Biochemist: The target is a STAS/SEC14 domain-containing protein from Labilibaculum: MNVELIGRIDFKEMSAYCEKISKDNNLPGSLRILEDATLAVFDFDIDKVDQINQIMVSRIAGNRIIIHALLRTEPISTAYGMISEMANTDPRYNAKVFSTWQIAMDWLQSR

The starting antibody Fv, numbered sequentially along each chain, is: VH: EVQLVESGGGLVQPGGSLRLSCAASGYTSKYPITHWVRQAPGKGLEWVGYNFPYFGETNYNEKFKGRFTISSDKSKNTAYLQMNSLRAEDTAVYYCSRQRRPPHLDYWGQGTLVTVSS VL: DIQMTQSPSSLSASVGDRVTITCRASQAISILLAWYQQKPGKAPKLLIYSADMLQTGVPSRFSGSGSGTDFTLTISSLQPEDFATYYCQESRNLPWTFGQGTKVEIK

Predicted structure:
């Protein structure tokens, strides 16, 4: 599954996206996501990233496994992704931040 | 809300050293990101660098790398700018600023003046 | 490094005038652009973030527009407290860079 985030992404939009990939019954139980946010700006306080992470993991449908590659090039948006990578302890959700498409794709395919 | 107070400015001779402090109050962030910005008298703003202690990450404007060190002490909610090998052109008001989200610097201290003169 | 060029470097205007300041980036920065106001002896104050978003507490006479390389700050009806220097700033690439400033003076 390839996702492209472009422009300003506020807290409501990010929350809706996280709910969709966590609990949408039309998505597969083994979900691999390449999220390209290299052209996005996360327009919410960095302190709210923990709330986004809680939305993601608290609402994972059944035994869904999510492998989430986060493509970032801007330093602060990279930090948003790295907080998600390091703070999450739920084994159903696995996130990692990358700066290049090919490395992100290789990682997704190895999972 | 968040208040930032710089301190440690003053007169120093060329080649000398000085440490600036930026004490934050009113709100404690789990992920503080502190920037330093300077302004020479009558000149524009110049970005010095930032520190992101959660990841142990510090980034500098290449112009200052090797002479300036940015650090922090989370237990004191305080950031530091250590300036070494000071030159006359380092004379400026030094501001600290806290970032909460891209692409902007939300909170600014009042600034502290550093004068490098014989 | 990204170069940020403001126009004009200074301007004189009367209370009630519409003021427009432009900022050009040497390469595309998406919407990673902020506008600051600075009065003599004071720290900069954030006015506009993400190119067109008004910071909380900033009067609605301030507005921003643009994406990519060309950005504009507009003051729809200049007030006595708006005489200041204005800076744009990009956060796309390190080092973060500011425009040289635009001084708005009373006519």
């Amino acid at each position: 599954m390839n996702v492209e985030l472009i422009g300003r992404i506020d807290f409501k939009e990010m929350s809706a996206y996280c709910e969709k990939i966590s609990k949408d019954n039309n998505l597969p139980g083994s979900l691999r996501i390449l999220e390209d946010a290299t052209l996005a700006v996360f327009d919410f306080d960095i302190d709210k990233v923990d709330q986004i992470n809680q939305i993601m993991v608290s609402r994972i449908a059944g035994n869904r496994i999510i492998i989430h590659a986060l493509l970032r090039t801007e330093p602060i948006s990279t930090a948003y992704g790295m907080i998600s990578e390091m703070a999450n302890t739920d084994p159903r959700y696995n996130a990692k931040v990358f700066s290049t498409w090919q490395i992100a794709m290789d990682w997704l395919q190895s999972r | 809300e968040v208040q930032l107070v710089e301190s440690g400015g003053g007169l120093v001779q060329p080649g000398g050293s000085l440490r600036l402090s930026c004490a934050a109050s009113g709100y404690t962030s789990k992920y503080p990101i502190t920037h330093w910005v300077r302004q020479a008298p009558g000149k524009g703003l110049e970005w010095v660098g930032y520190n992101f202690p959660y990841f142990g990450e510090t980034n500098y404007n290449e112009k200052f790398k090797g002479r300036f060190t940015i650090s922090s002490d989370k237990s004191k909610n305080t950031a530091y700018l250590q300036m070494n090998s000071l030159r006359a052109e380092d004379t400026a008001v030094y501001y600290c600023s806290r970032q909460r989200r891209p692409p902007h610097l939300d909170y600014w201290g009042q600034g502290t003046l550093v004068t490098v003169s014989s | 490094d990204i170069q940020m060029t403001q126009s004009p470097s200074s301007l004189s205007a009367s209370v009630g005038d519409r003021v427009t300041i432009t900022c050009r980036a040497s390469q595309a920065i998406s919407i990673l652009l902020a506008w600051y106001q600075q009065k003599p002896g004071k720290a900069p104050k954030l006015l506009i973030y993400s190119a067109d978003m008004l910071q909380t507490g900033v009067p609605s006479r301030f507005s921003g527009s643009g994406s990519g390389t060309d950005f504009t700050l507009t003051i729809s009806s200049l007030q006595p407290e708006d005489f200041a220097t204005y800076y744009c700033q990009e956060s796309r690439n390190l080092p973060w860079t500011f425009g040289q400033g635009t001084k708005v003076e009373i006519k």

Structural biologist: Nothing here is measured; every structure and every effect on binding is a prediction.

Biochemist: VH F55N would impair recognition of the target. True?

Structural biologist: Not true; predicted recognition stays steady. In CDR-H2, phenylalanine covers target A79, M82, I83 and M86, while asparagine reaches only M86. New packing by VH I33, Y50 and F52 may compensate. The parent, our best design so far, keeps F55.

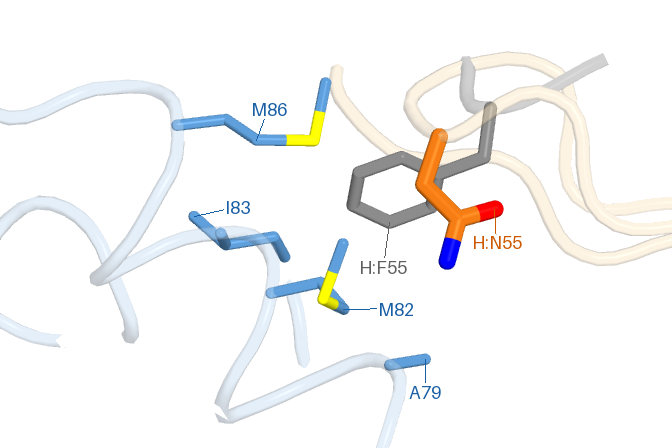
VH F55N beside target A79, M82, I83 and M86, with the old side chain gray, the new one orange and target residues blue. The close-ups each come from a single predicted structure, whose polar contacts are dashed; a bond that most other predictions lack is treated as absent in the text.

Biochemist: Is VL S30I worth synthesizing for tighter binding?

Structural biologist: Probably not; modelled binding looks unchanged. The CDR-L1 serine has no lasting partner, and isoleucine reaches target L39 without apparent benefit. Serine stays.

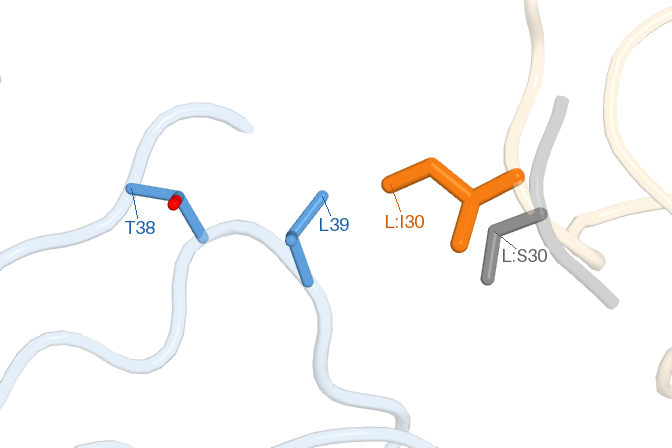
VL S30I near target T38 and L39.

Biochemist: Does VH R101I/VL S91H improve binding?

Structural biologist: No, a regression is predicted. In the parent, R101 in CDR-H3 forms salt bridges with target D43 and D45 and rests against F44, while S91 in CDR-L3 grazes E74. The variant cannot be placed reliably. Lost charge pairing is a plausible cause, but this step doesn't separate the swaps. Neither is kept.

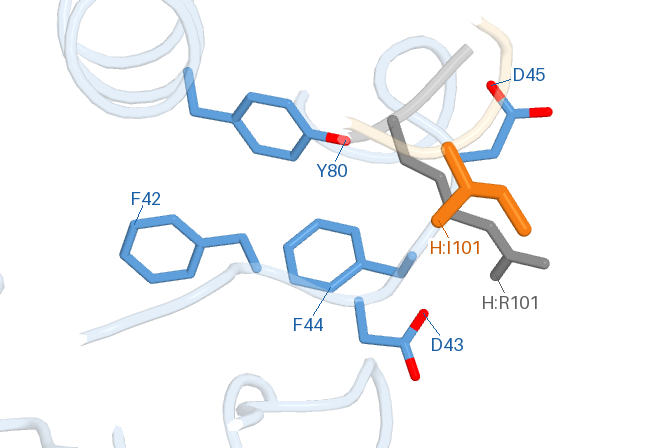
VH R101I with target D43, F44 and D45.

Biochemist: I'm thinking about VH R100S/R101Q. Worth it?

Structural biologist: Probably not; binding is predicted to fall sharply, so the parent stands. VH R100 pairs with target D45, and its backbone hydrogen-bonds to I46 and Y80. Removing both arginines presumably leaves the target's acidic loop without countercharges, though the variant has no dependable binding geometry to inspect.

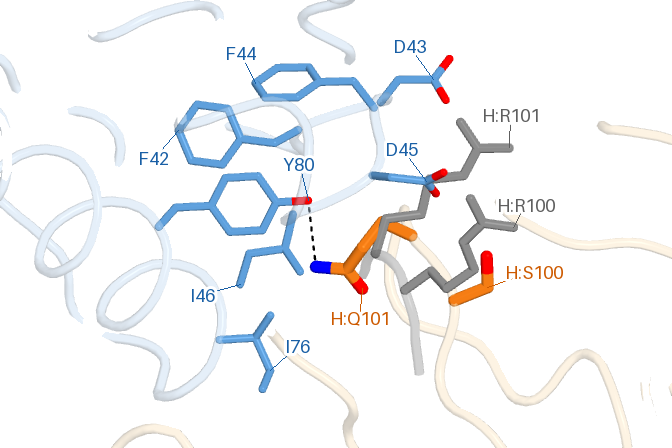
VH R100S/R101Q with target D43, D45, I46 and Y80.

Biochemist: VH R101S alone would impair recognition. True?

Structural biologist: True, recognition is predicted to suffer. The new contacts are uncertain, but this swap isolates the position. A short, neutral serine cannot reproduce the salt bridges to target D43 and D45, which likely explains the loss. Arginine stays.

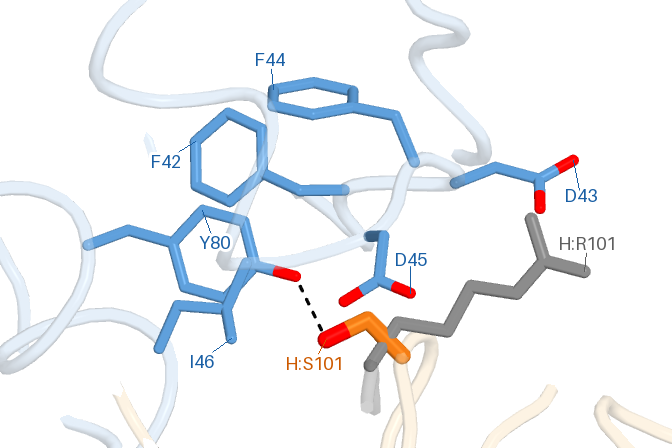
VH R101S beside target D43, F44 and D45.

Biochemist: If I want tighter binding, is VH P103Q worth making?

Structural biologist: Yes, likely so; the predicted gain is large. The CDR-H3 proline only brushes target V41, whereas glutamine lies against both V41 and E74. VH P102 also picks up target F42, while VH Q99 loosens from I76. Longer reach and a freer backbone may both help the loop settle. This becomes the parent.

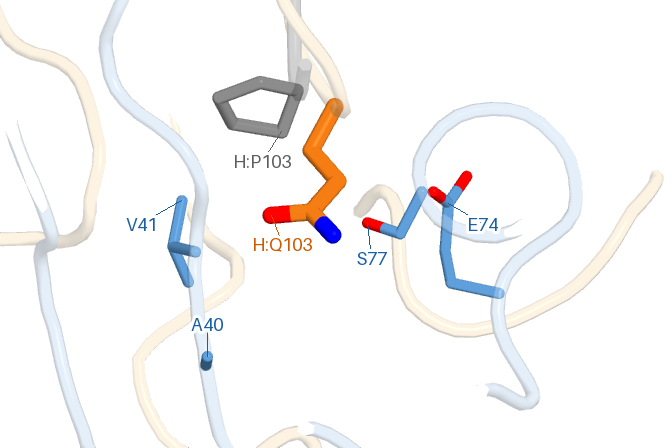
VH P103Q among target A40, V41, E74 and S77.

Biochemist: Is VL M53Q an improvement?

Structural biologist: No; computed binding is neither better nor worse. The CDR-L2 methionine leans on target R8, and glutamine keeps that contact and adds a hydrogen bond. That bond may merely replace one with water. The swap is not adopted.

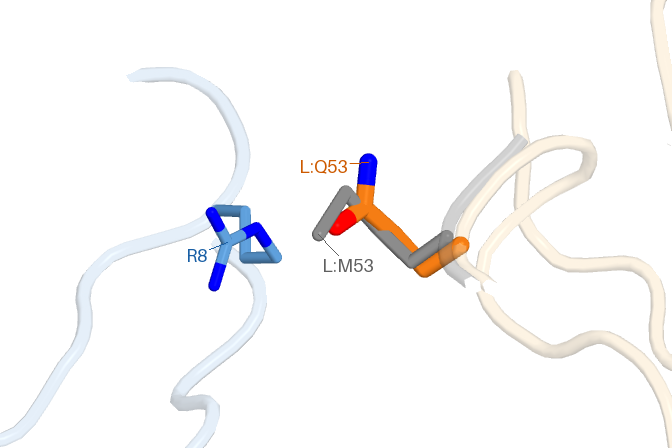
VL M53Q next to target R8.

Biochemist: How about VH Y54F/VL L94Q? Worth it?

Structural biologist: Probably, yes; a gain in binding is predicted. In CDR-H2, tyrosine skims target I83, while phenylalanine settles against M86, which VH F55 gives up. In CDR-L3, leucine has no consistent contact, and glutamine just reaches target P75. Shedding the hydroxyl may suit that hydrophobic helix face, but neither swap can be credited alone. Both enter the parent.

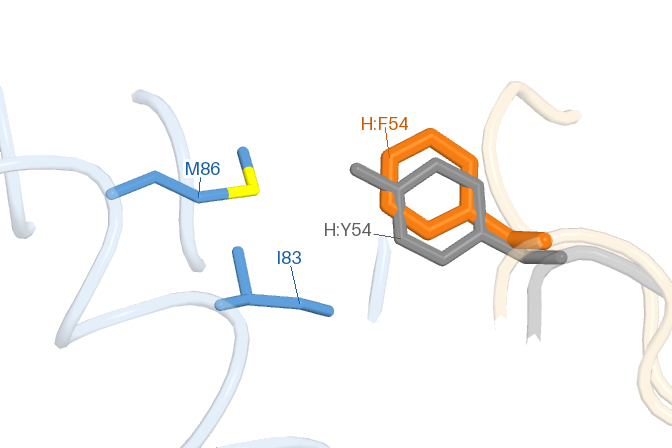
VH Y54F beside target I83 and M86.

Biochemist: VH Y27N/F52Y would weaken recognition. True?

Structural biologist: True, and the predicted loss is large. In the parent, Y27 in CDR-H1 touches and hydrogen-bonds to target D47, and F52 in CDR-H2 nestles against I46, I76 and A79. Asparagine may be too short, or the added hydroxyl unwelcome among nonpolar residues. With no trustworthy placement for the variant, these remain guesses. Both swaps are dropped.

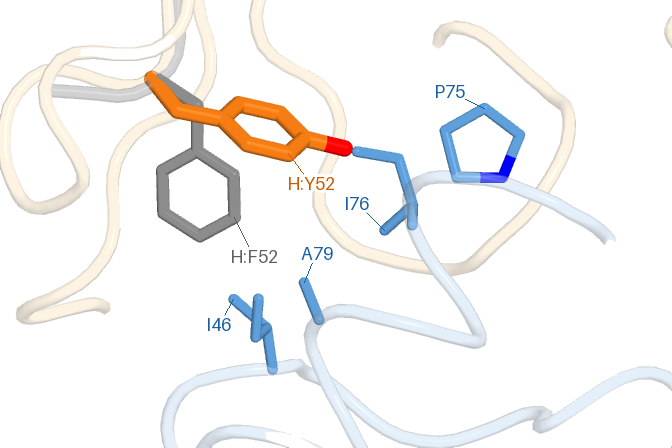
VH F52Y, with the variant laid onto the parent's pose, near target I46, P75, I76 and A79.

Biochemist: Would VH S29P/Y31Q be worth synthesizing?

Structural biologist: No, it is expected to bind far worse. In CDR-H1, S29 hydrogen-bonds to target D47, while Y31 lies across I46, D47, D50 and I83 and hydrogen-bonds to D50. How the variant sits is unresolved. Proline removes a hydroxyl and constrains the backbone, and glutamine lacks the broad ring, so either could be responsible. The parent stands.

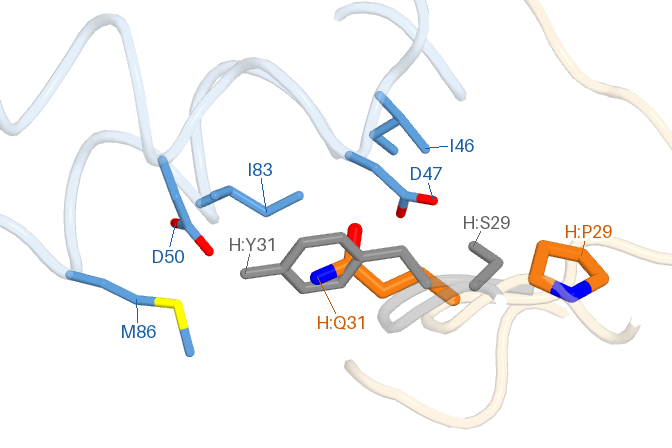
VH S29P/Y31Q with target I46, D47, D50 and I83.

Biochemist: Does VH Q99L represent an improvement?

Structural biologist: No, a large regression is predicted. The CDR-H3 glutamine hardly meets target I76, and leucine packs against it. VL I31, R92 and Q94 also gain contacts with target G7, T38 and P75, respectively. These added contacts don't explain the loss. Glutamine stays.

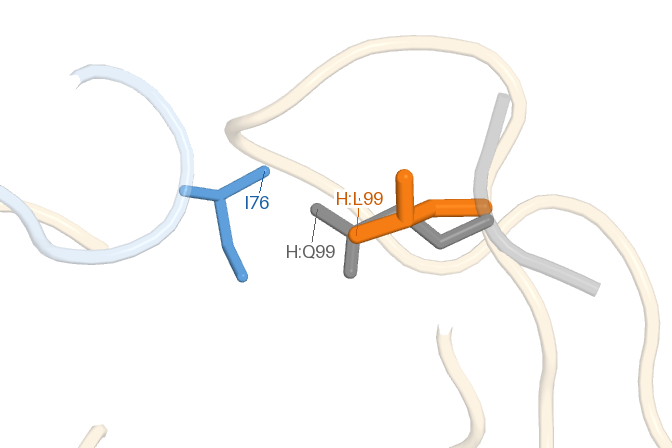
VH Q99L beside target I76.

Biochemist: I'm considering VL M53Q again, on the current parent. Worth it?

Structural biologist: Not for binding; no change is expected. Glutamine again preserves the packing against target R8 and adds a hydrogen bond to no evident advantage, so methionine remains.

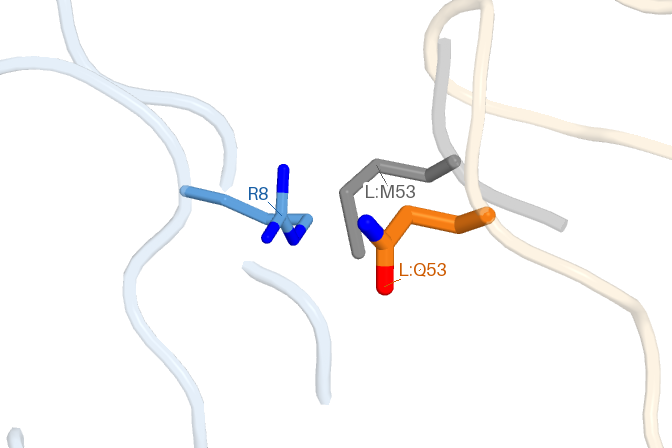
VL M53Q with target R8.

Biochemist: VH P102L/Q103L would impair recognition. True?

Structural biologist: True, severely so in the prediction. VH P102 fits against target F42, I76 and Y80; leucine keeps F42 but trades the helix residues for V41. At VH 103, leucine meets target E74 as glutamine does in this parent, but offers the acid no polar partner. VH R101 also stops packing against target D43, although VH F55 regains M86. CDR-H3 may lose its fit through either swap, and neither is kept.

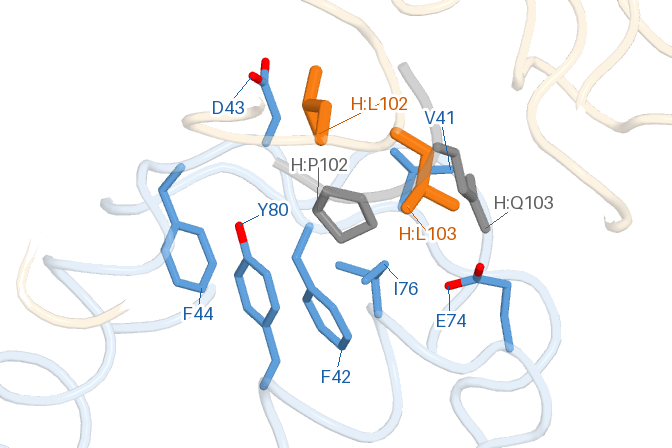
VH P102L/Q103L among target V41, F42, E74, I76 and Y80.

Biochemist: Is VH E57M worth making for tighter binding?

Structural biologist: Yes, likely worth it; modelled binding improves. The CDR-H2 glutamate has no stable partner, while methionine rests on target P75. A flexible nonpolar chain suits a proline ring, and removing a negative charge may also help against this acidic site. The swap joins the parent.

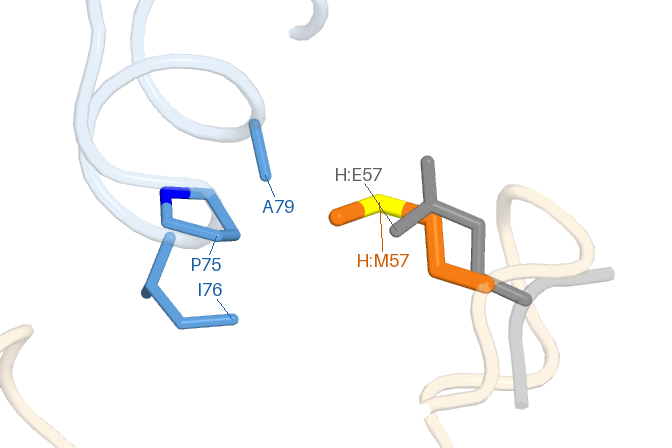
VH E57M near target P75, I76 and A79.

Biochemist: Does VL S50K improve binding?

Structural biologist: No; predicted binding is about level. The CDR-L2 serine touches target R8 and makes a backbone hydrogen bond to it, whereas lysine lies against V41 instead. The exchange appears to balance out, and serine stays.

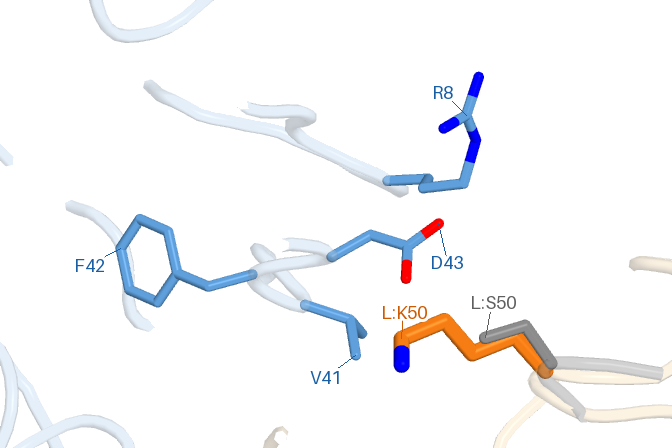
VL S50K with target R8, V41, F42 and D43.

Biochemist: Which design comes out best overall?

Structural biologist: The one carrying VH Y54F/E57M/P103Q and VL L94Q. It is predicted to bind far better than the start, with a confidently modelled interface: VH: EVQLVESGGGLVQPGGSLRLSCAASGYTSKYPITHWVRQAPGKGLEWVGYNFPFFGMTNYNEKFKGRFTISSDKSKNTAYLQMNSLRAEDTAVYYCSRQRRPQHLDYWGQGTLVTVSS VL: DIQMTQSPSSLSASVGDRVTITCRASQAISILLAWYQQKPGKAPKLLIYSADMLQTGVPSRFSGSGSGTDFTLTISSLQPEDFATYYCQESRNQPWTFGQGTKVEIK

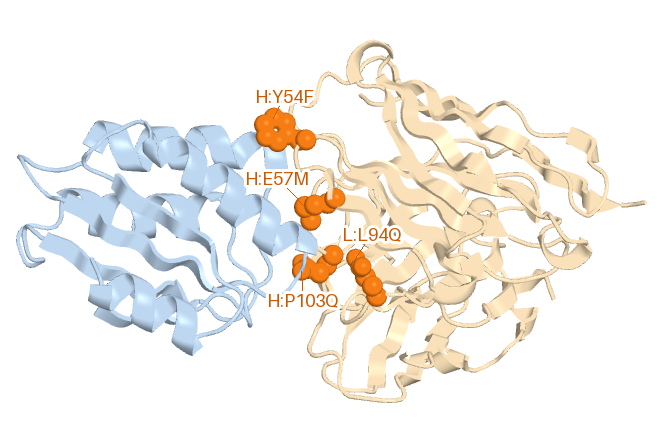
The whole final complex, with the target pale blue, the binder pale orange and side chains that differ from the start as orange spheres.

Biochemist: So what does this target want from a binder?

Structural biologist: The predictions favor positive charge facing the target's D43 and D45 loop, supplied by VH R100 and R101, with the direct evidence at R101. Beside them, they favor a compact proline at VH 102 against target F42, I76 and Y80, and glutamine at VH 103 near V41 and E74.

Along the target's helical surface from P75 to M86, they favor nonpolar side chains: VH F52, F54 and M57, with VH 55 tolerating asparagine. Target D47 and D50 take hydrogen bonds and a salt bridge from VH S29, K30 and Y31. VL D52 pairs with target R8, while VL 30, 50 and 53 look indifferent to the swaps tried.

The predictions argue against removing the CDR-H3 arginines, placing leucine at VH 99 or at 102 and 103 together, and making the paired swaps VH Y27N/F52Y or S29P/Y31Q. An extra contact alone is no assurance of better predicted binding.